# Two helices against a methyltransferase: a side-chain workshop

The target is tRNA (pseudouridine(54)-N(1))-methyltransferase, from the TACK group.

Target sequence: MREFVLLSRQGTTNPRFDASDLGRVGLDTVARCVSAAFCVSGHVRDDVVFHVFLGGPPSPPVHLRIDGSKLRSLDPSERGIGLLLSKALGSLRGGPQVQGVSATREGLERFVRGSCKGRRMYVLEEDGEDVDEADLLGAVFVLGDKVGLPRKEELFLERFGASKLSLGPNRYFSSHCLVILNYVLDRKARATGAFGNE

Starting binder sequence: SEEEEKEEQEEEDEKKLQEMMAELFSLMEQYEKRRRELEENGDDEDILKEVQRLFSQIMAVELRMQNHLPEVALRQ

Structure prediction before any mutation:
Amino acid sequence: MREFVLLSRQGTTNPRFDASDLGRVGLDTVARCVSAAFCVSGHVRDDVVFHVFLGGPPSPPVHLRIDGSKLRSLDPSERGIGLLLSKALGSLRGGPQVQGVSATREGLERFVRGSCKGRRMYVLEEDGEDVDEADLLGAVFVLGDKVGLPRKEELFLERFGASKLSLGPNRYFSSHCLVILNYVLDRKARATGAFGNE
Amino acid sequence: SEEEEKEEQEEEDEKKLQEMMAELFSLMEQYEKRRRELEENGDDEDILKEVQRLFSQIMAVELRMQNHLPEVALRQ
Repeated sequence: MREFVLLSRQGTTNPRFDASDLGRVGLDTVARCVSAAFCVSGHVRDDVVFHVFLGGPPSPPVHLRIDGSKLRSLDPSERGIGLLLSKALGSLRGGPQVQGVSATREGLERFVRGSCKGRRMYVLEEDGEDVDEADLLGAVFVLGDKVGLPRKEELFLERFGASKLSLGPNRYFSSHCLVILNYVLDRKARATGAFGNE
Repeated sequence: SEEEEKEEQEEEDEKKLQEMMAELFSLMEQYEKRRRELEENGDDEDILKEVQRLFSQIMAVELRMQNHLPEVALRQ
């Protein structure tokens, strides 16, 4: 199982927005990351769980948990993902449940304390351990959006035991980091067969 | 020689990866520029259509990288 976490400082928590212009409500990075986490040619990755913590108005925080094993399909377009996010946010306000997506009002720190104890955790940073050298088995990977992680959250994760992980010498966009991570994990899984696909 | 053929294949694979990365960075720069223009010019329909097209192109490149990324390691 692959587990990714995105902290979206500006992503709206309002279920009502124009799904054809996600940048207006800070969800464009989120949508690209959802596509990068789950979409491969011909199917959805069923061994991925993607967590998004939305920090934008009106009612932060919101935790969206997207489980690839429960998604039937995913339209990778801006509008398709935008509608998925809108429906998921709507479920907090009495809207119907969305298959494969749960929404709660849990913040990042509570999630980490409650769900990440004893887990290997990585924060993606250029000066971290080389991804080709690191032990990635069962790890949780934490990304910030284009404005980065708040310093408070960086310090929290470090004190909780997170290490820094580098994908290479260049700065990469958040969705690009997910493409690279999935590629590295695919390659390592083929080489060893030991990634514990349970 | 097999060594020369391996080196040529690895160089070609890395060049393709670098080309896709360059394309992605170029599209992201264009997207951010148009997004700023949209914010400065209100709801200009022509700018919004360009933003939407760039968004779709970025996602297509990212998908292409994920499905066709060479086995060449992501190393320095």

Every structure and every change in binding described here is computed; none has been measured.

## Both helices, from Y172 to D21

Problem: Identify the impact of M21A, E62M and P70E, made together, on the binding strength of this binder. The parent, meaning the best design so far, is the starting binder.

Solution: Predicted binding strength is essentially unaffected, and the parent stays. On binder helix 1, M21 lies against target Y172 and H176; A21 reaches neither. On helix 2, E62 gives up its hydrogen bond to target S175, and M62 rests on target Y183 instead. Position 70 has no steady contact before or after. The new apolar contact at Y183 perhaps offsets what is lost, though the whole pose also differs.

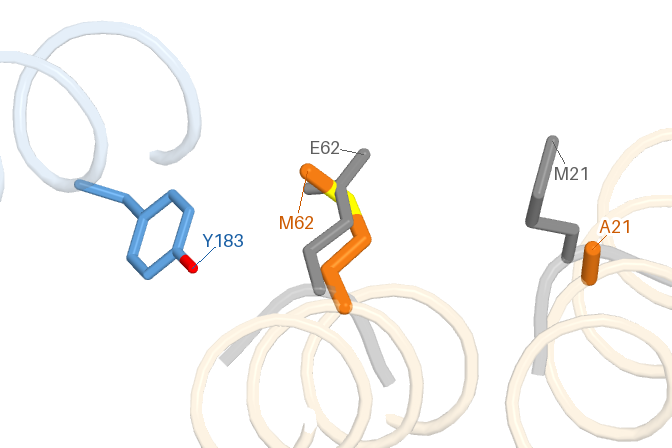
Close-up of E62M and M21A, with the old side chains gray, the new ones orange and target residue Y183 blue; the old binder is laid onto the new pose. Each close-up shows one of several predicted models, with close polar atoms joined by dashes; the text counts only contacts that most of the models share.

Problem: Does the pair E32L and M65Y cost us anything in binding to the target?

Solution: Yes, a large loss of binding is predicted, so the parent is kept. In the parent, E32 on helix 1 forms a salt bridge with target K146 but also sits near target D28, another acid. M65 on helix 2 lies against target V179. The variant has no reliably modelled pose, so its new contacts are unknown. One possibility is that tyrosine, larger than methionine, crowds the surface at V179. The pair is not separated.

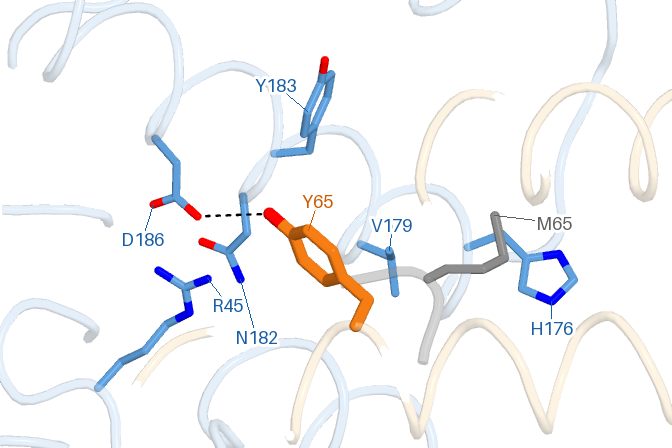
Close-up of M65Y, with target residues R45, H176, V179, N182, Y183 and D186.

Problem: Report the expected binding outcome of R35M, L38I and E62L relative to the parent.

Solution: Likely much impaired relative to the parent, which is retained. R35 on helix 1 pairs with target D21 and covers G23, while L38, further along, only grazes D21 and R24. On helix 2, E62 hydrogen-bonds to target S175. The variant's placement is too uncertain to read contacts from. A plausible factor is charge: methionine cannot form a salt bridge with D21. The other two substitutions may contribute as well.

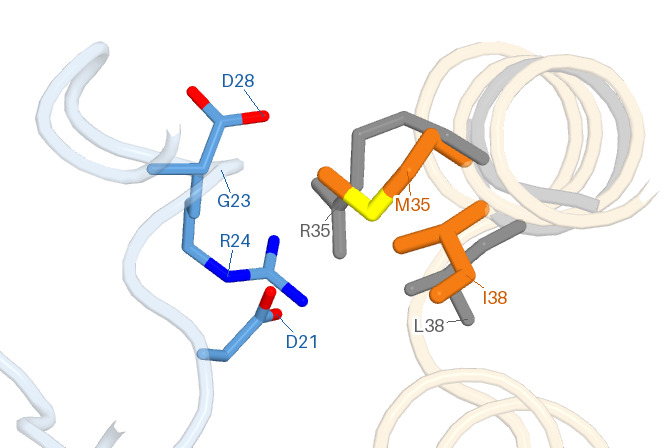
Close-up of R35M and L38I, with target residues D21, G23, R24 and D28; the variant is laid onto the earlier design's pose.

## Helix 2 beside D21, and the aromatic contacts

Problem: I am working through a panel of designs and would really appreciate your view: do L48G and E71N make the binder stick better to the target?

Solution: No, binding is predicted to be worse, and the parent stands. L48, on helix 2, covers target D21; G48 touches nothing steadily. E71, near the far end of that helix, has a marginal contact with target R187 that N71 loses. Binder M59 gains target E78 and Q66 gains V179, while E32 moves away from D28, yet none of this rescues the design. Glycine's lack of a side chain probably matters, but the two substitutions come together.

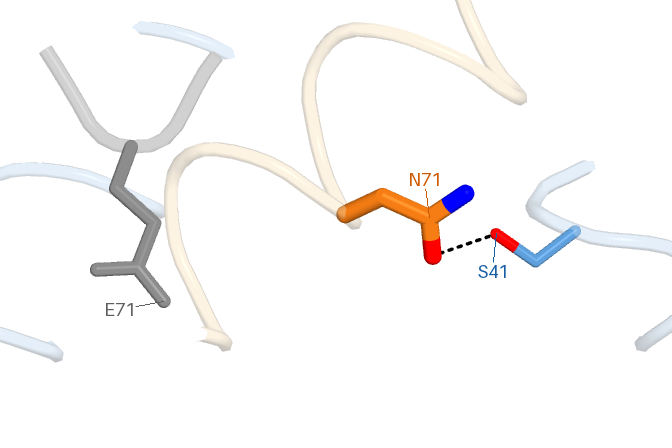
Close-up of E71N, with target residue S41; the old binder is laid onto the new pose.

Problem: Identify the impact of L48E, E62P and P70A on the binding strength of this binder.

Solution: Predicted binding strength decreases sharply; the parent does not change. L48 again starts against target D21, E62 starts hydrogen-bonded to S175, and P70 has no steady partner. No dependable pose emerges for the variant. An acidic side chain at 48 would probably be repelled by the acidic D21, but this step cannot apportion blame among the three.

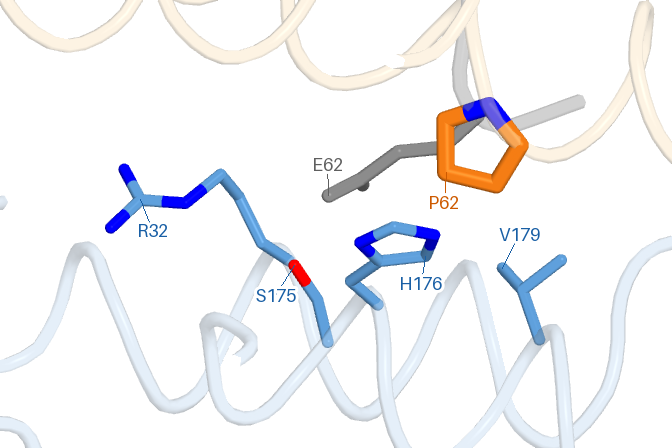
Close-up of E62P, with target residues R32, S175, H176 and V179; the variant is laid onto the earlier design's pose.

Problem: Does the combination F25E, R35H and F55L cost us anything in binding to the target?

Solution: Yes, much of the binding is predicted to be lost, and the parent carries on. F25 on helix 1 sits against target Y172 and F173, and R35 pairs with target D21. F55 on helix 2 spans target D28, R32 and E78. The variant's contacts cannot be trusted. A charged glutamate is likely a poor substitute for phenylalanine beside two aromatic residues, although the other substitutions also disturb residues with real contacts.

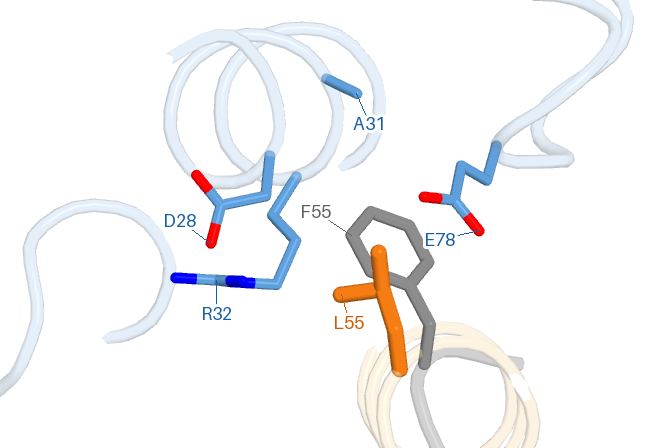
Close-up of F55L, with target residues D28, A31, R32 and E78.

## The S20, S41 and R32 contacts

Problem: Report the expected binding outcome of Q52I, L63M and N67T relative to the parent.

Solution: Likely impaired relative to the parent, which stays in place. All three positions are on helix 2. The Q52 side chain hydrogen-bonds to the backbone of target S20; I52 has only a faint contact there. M63 trades target V40 for C39 and P76. The N67 side chain bonds to the backbone of target S41, and T67 merely grazes it. Losing polar side chains that met the target's backbone is a likely cause, with the shares unresolved.

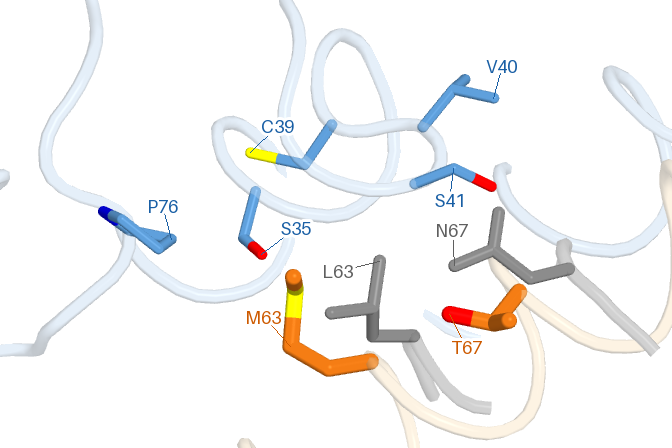
Close-up of L63M and N67T, with target residues S35, C39, V40, S41 and P76.

Problem: I am working through a panel of designs and would really appreciate your view: do L24Q and R75M make the binder stick better to the target?

Solution: No, the prediction is much worse binding, so the parent remains. L24 on helix 1 lies against target H176. R75, near the end of helix 2, has no steady target contact. The variant cannot be placed with confidence. Suspicion falls on L24Q, since a polar side chain replaces an apolar one at a real contact, but nothing here isolates it.

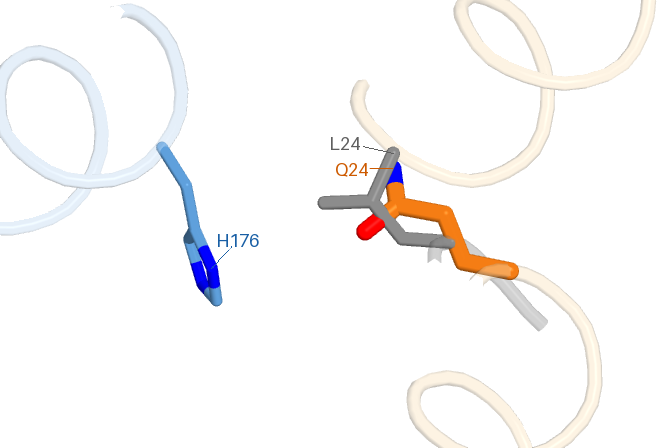
Close-up of L24Q, with target residue H176; the variant is laid onto the earlier design's pose.

Problem: Identify the impact of R35W and M59W on the binding strength of this binder.

Solution: Predicted binding strength falls a long way, and the parent is unchanged. R35 on helix 1 pairs with target D21; M59 on helix 2 lies against target R32 and S77. Where the two tryptophans end up is not reliably modelled. Tryptophan carries no charge to replace arginine's, which could explain part of the loss, while its bulk at 59 remains a second suspect.

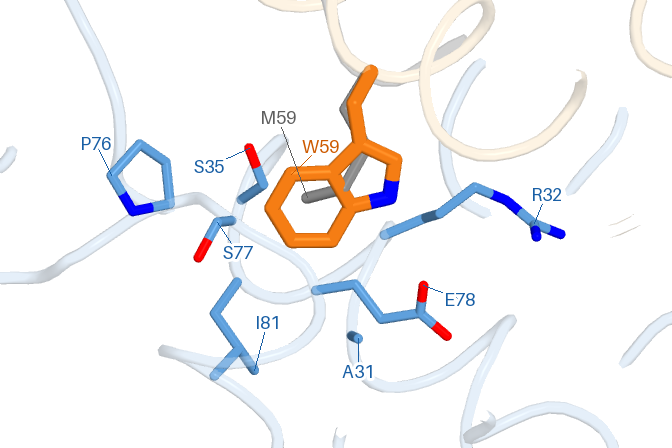
Close-up of M59W, with target residues A31, R32, S35, P76, S77, E78 and I81.

Problem: Does R35K, together with N67D, cost us anything in binding to the target?

Solution: Yes, some binding is predicted to be lost, and the parent holds its place. K35 keeps the positive charge but leaves target D21 and G23, pairing with target D28 and coming near K146. D67 still hydrogen-bonds to the backbone of target S41, without N67's closer packing. Repulsion between K35 and the equally positive K146 may be part of the cost. The aspartate's share is unknown.

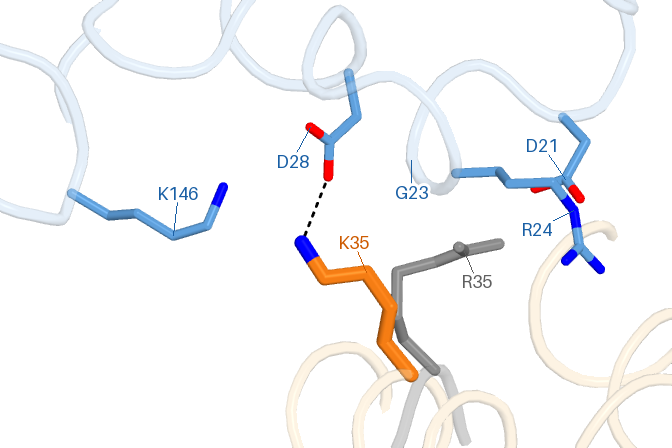
Close-up of R35K, with target residues D21, G23, R24, D28 and K146.

Problem: Report the expected binding outcome of M28I, Q52Y and L69F relative to the parent.

Solution: Likely far weaker than the parent, which is kept. M28 on helix 1 contacts target R32 and F173. On helix 2, Q52 hydrogen-bonds to the backbone of target S20, and L69 lies against target Y183. The variant lacks a trustworthy pose. All three positions have work to do in the parent, but the contacts do not show which substitution does the damage.

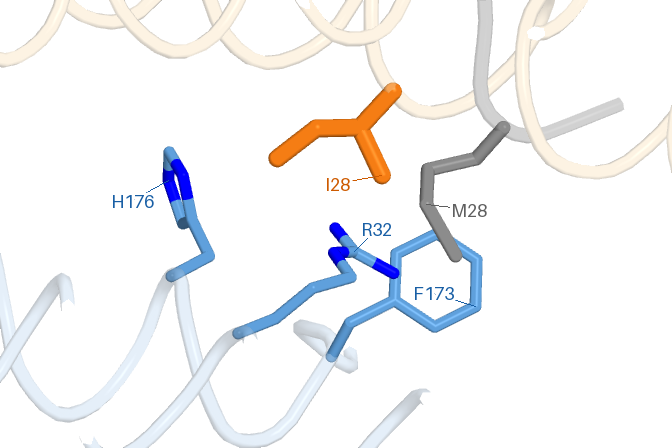
Close-up of M28I, with target residues R32, F173 and H176.

Problem: I am working through a panel of designs and would really appreciate your view: do M28I, Q66W and V72W make the binder stick better to the target?

Solution: No, binding is predicted to be much worse; the parent survives. M28 starts against target R32 and F173. On helix 2, the Q66 side chain hydrogen-bonds to the backbone of target A36 and C39 and touches V40, while V72 is only lightly in contact with Y183. The variant's pose is unreliable. Two tryptophans are a large increase in size, so crowding is a reasonable guess, and M28I may add to it.

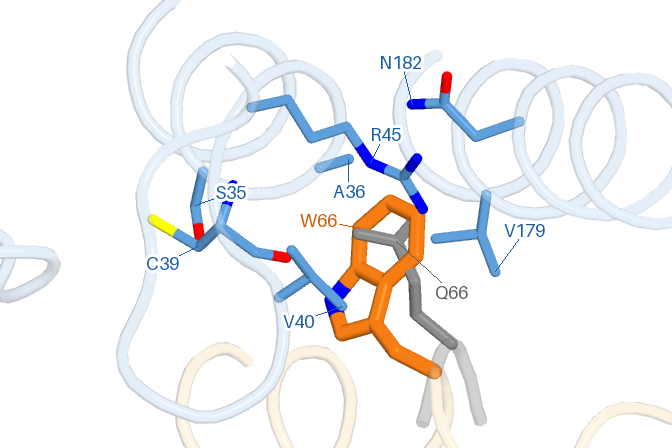
Close-up of Q66W, with target residues S35, A36, C39, V40, R45, V179 and N182.

## The helix ends and the Y183 side

Problem: Identify the impact of L17F and Q76S on the binding strength of this binder.

Solution: Predicted binding strength increases greatly, and this variant becomes the new parent. L17 on helix 1 has no steady target contact; F17 lies against target V179, I180 and Y183. Q76, at the binder's very end, also starts without one, and S76 touches target H43. Elsewhere, binder E14 pairs with target R187, M59 reaches P76 and H68 reaches Y183. The new aromatic surface at 17 is a likely contributor, though Q76S arrives with it.

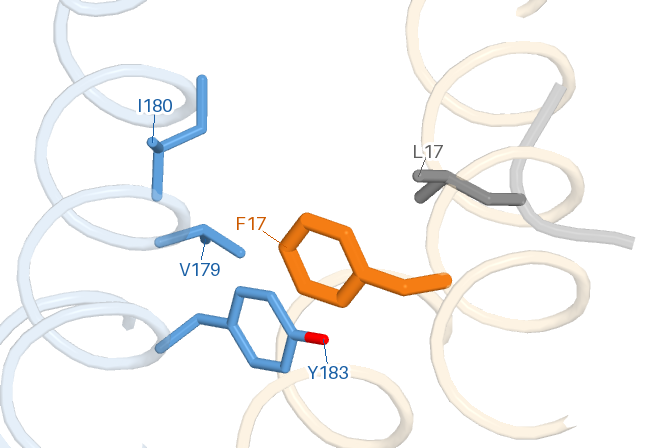
Close-up of L17F, with target residues V179, I180 and Y183.

Problem: Does the pair L38V and E62G, now made in the parent carrying F17 and S76, cost us anything in binding to the target?

Solution: Yes, a large loss is predicted, and the F17/S76 parent stays. L38 on helix 1 has only a light contact with target D21. E62 on helix 2 hydrogen-bonds to target S175 and rests on V179. The variant gives no pose worth interpreting. Glycine leaves no side chain at 62, which may hurt more than the earlier methionine, but L38V is not ruled out.

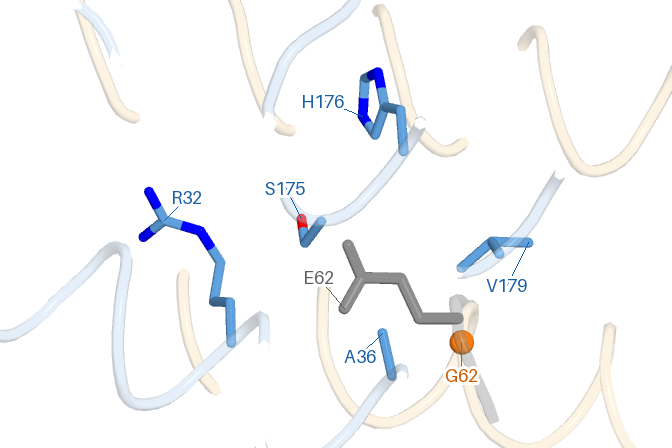
Close-up of E62G, with target residues R32, A36, S175, H176 and V179; the variant is laid onto the earlier design's pose.

Problem: Report the expected binding outcome of D13E, L48S and M59Q relative to the parent.

Solution: Likely heavily impaired relative to the parent, which is retained. E13 on helix 1 keeps D13's salt bridge with target R190. On helix 2, S48 loses target D21, and Q59 swaps packing on P76 and S77 for a hydrogen bond to the backbone of P76. Binder Y31 and H68 lose packing on target D28 and Y183, while E32 leaves D28 for F173. Less apolar surface at 48 and 59 may explain some of the drop, but its size exceeds what the contacts show.

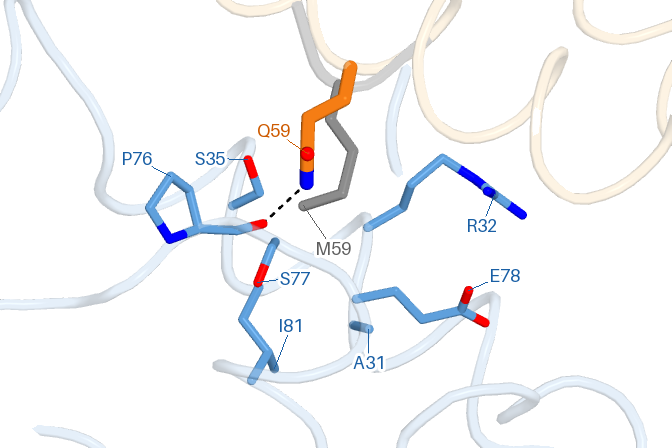
Close-up of M59Q, with target residues A31, R32, S35, P76, S77, E78 and I81.

## The V40, D186 and R190 side

Problem: I am working through a panel of designs and would really appreciate your view: do E32Q, Q66A and P70F make the binder stick better to the target?

Solution: Yes, a plain improvement is predicted, and all three substitutions carry forward. Q32 gives up E32's salt bridge with target K146 and its closeness to D28, keeping a slight contact with F173. A66 swaps hydrogen bonds to target R45 and the backbone of A36 for packing on V179. F70 covers target V40 and D186, where P70 only grazed R190. The pose shifts: binder I58 and E62 engage target R32 and M59 reaches E78, while E14 loses Y183 and R187 and F17 loses Y183. The larger aromatic surface at 70 probably helps, but no substitution is tested alone.

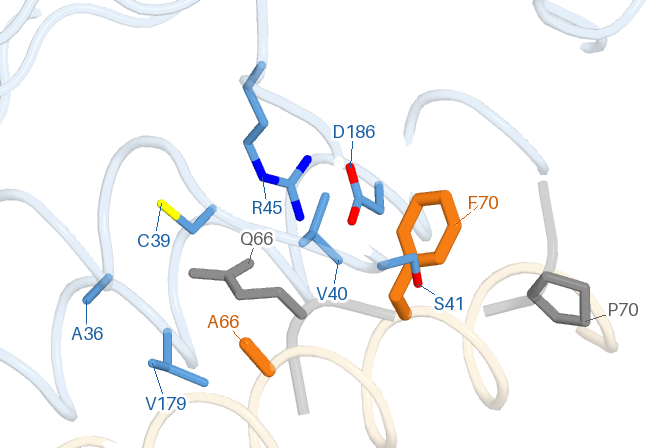
Close-up of Q66A and P70F, with target residues A36, C39, V40, S41, R45, V179 and D186.

Problem: Identify the impact of M20L, S56A and V72A on the binding strength of this binder.

Solution: Predicted binding strength is about the same, so the parent stays. M20 on helix 1 and S56 on helix 2 have no steady target contact, before or after. V72 lies against target Y183, and the smaller A72 only brushes it. Neighbouring A73 gains target R187, which may compensate.

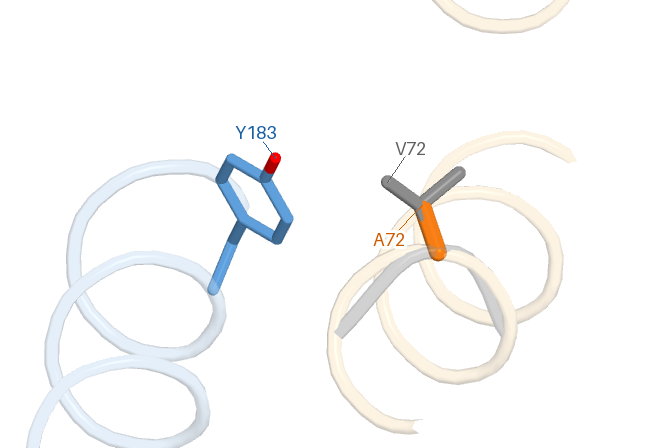
Close-up of V72A, with target residue Y183.

Problem: Does L48F, made with S76E, cost us anything in binding to the target?

Solution: No cost is predicted; binding holds, and the parent is not replaced. F48 covers target D21 just as L48 does. At the binder's end, the backbone of residue 76 keeps its hydrogen bond to target R190, and E76 adds a salt bridge with R187 and a hydrogen bond to Y183. The contacts do not explain why these additions bring no predicted gain.

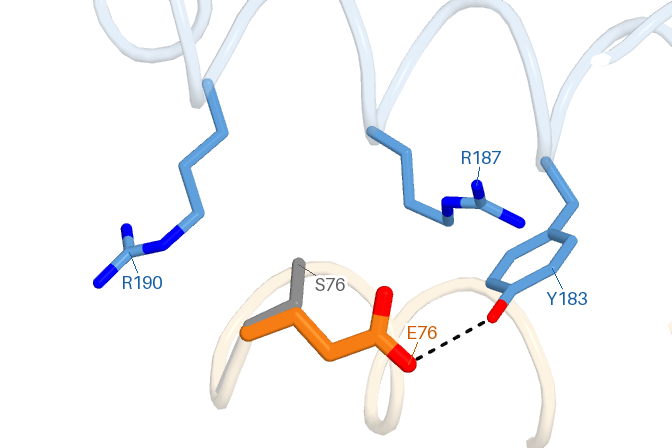
Close-up of S76E, with target residues Y183, R187 and R190.

The best design overall is therefore the parent of these last two steps, carrying L17F, E32Q, Q66A, P70F and Q76S. Its predicted binding is far better than the starting binder's.

Final binder sequence: SEEEEKEEQEEEDEKKFQEMMAELFSLMEQYQKRRRELEENGDDEDILKEVQRLFSQIMAVELRMANHLFEVALRS

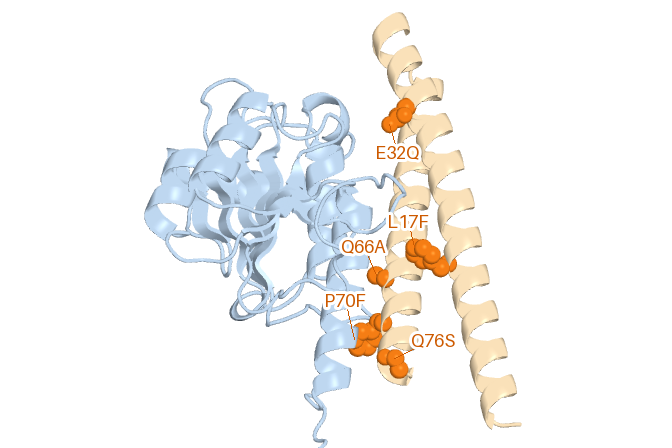
The whole final complex, with the target pale blue, the binder pale orange, and the side chains that differ from the start shown as orange spheres.

## What this target wants from a binder

The predictions favor an arginine at binder position 35, facing target D21. Methionine, histidine and tryptophan all come with large losses and lysine with a smaller one, though always in company. Position 48, also beside D21, seems to want an apolar side chain: phenylalanine holds level, while glycine, serine and glutamate accompany losses.

Along the middle of the interface, the predictions favor keeping M28, F55 and M59 around target R32, and L24 against H176. Polar Q52 and N67 suit the exposed backbone at S20 and S41. Every variant at these positions fares worse, but none is tested alone.

Towards target V179, Y183 and V40, aromatic side chains at 17 and 70 appear in the two improved designs. Size is not a general remedy, since tryptophans at 59, 66 and 72 appear only in heavily weakened ones. Position 66 accepts alanine in an improved combination. Position 62 tolerates methionine in one, but leucine, proline and glycine there all accompany large losses. Positions 72 and 76 look more forgiving of small or polar changes.

What the predictions advise against is acid beside D21, lost charge at 35, and bulk added without room for it.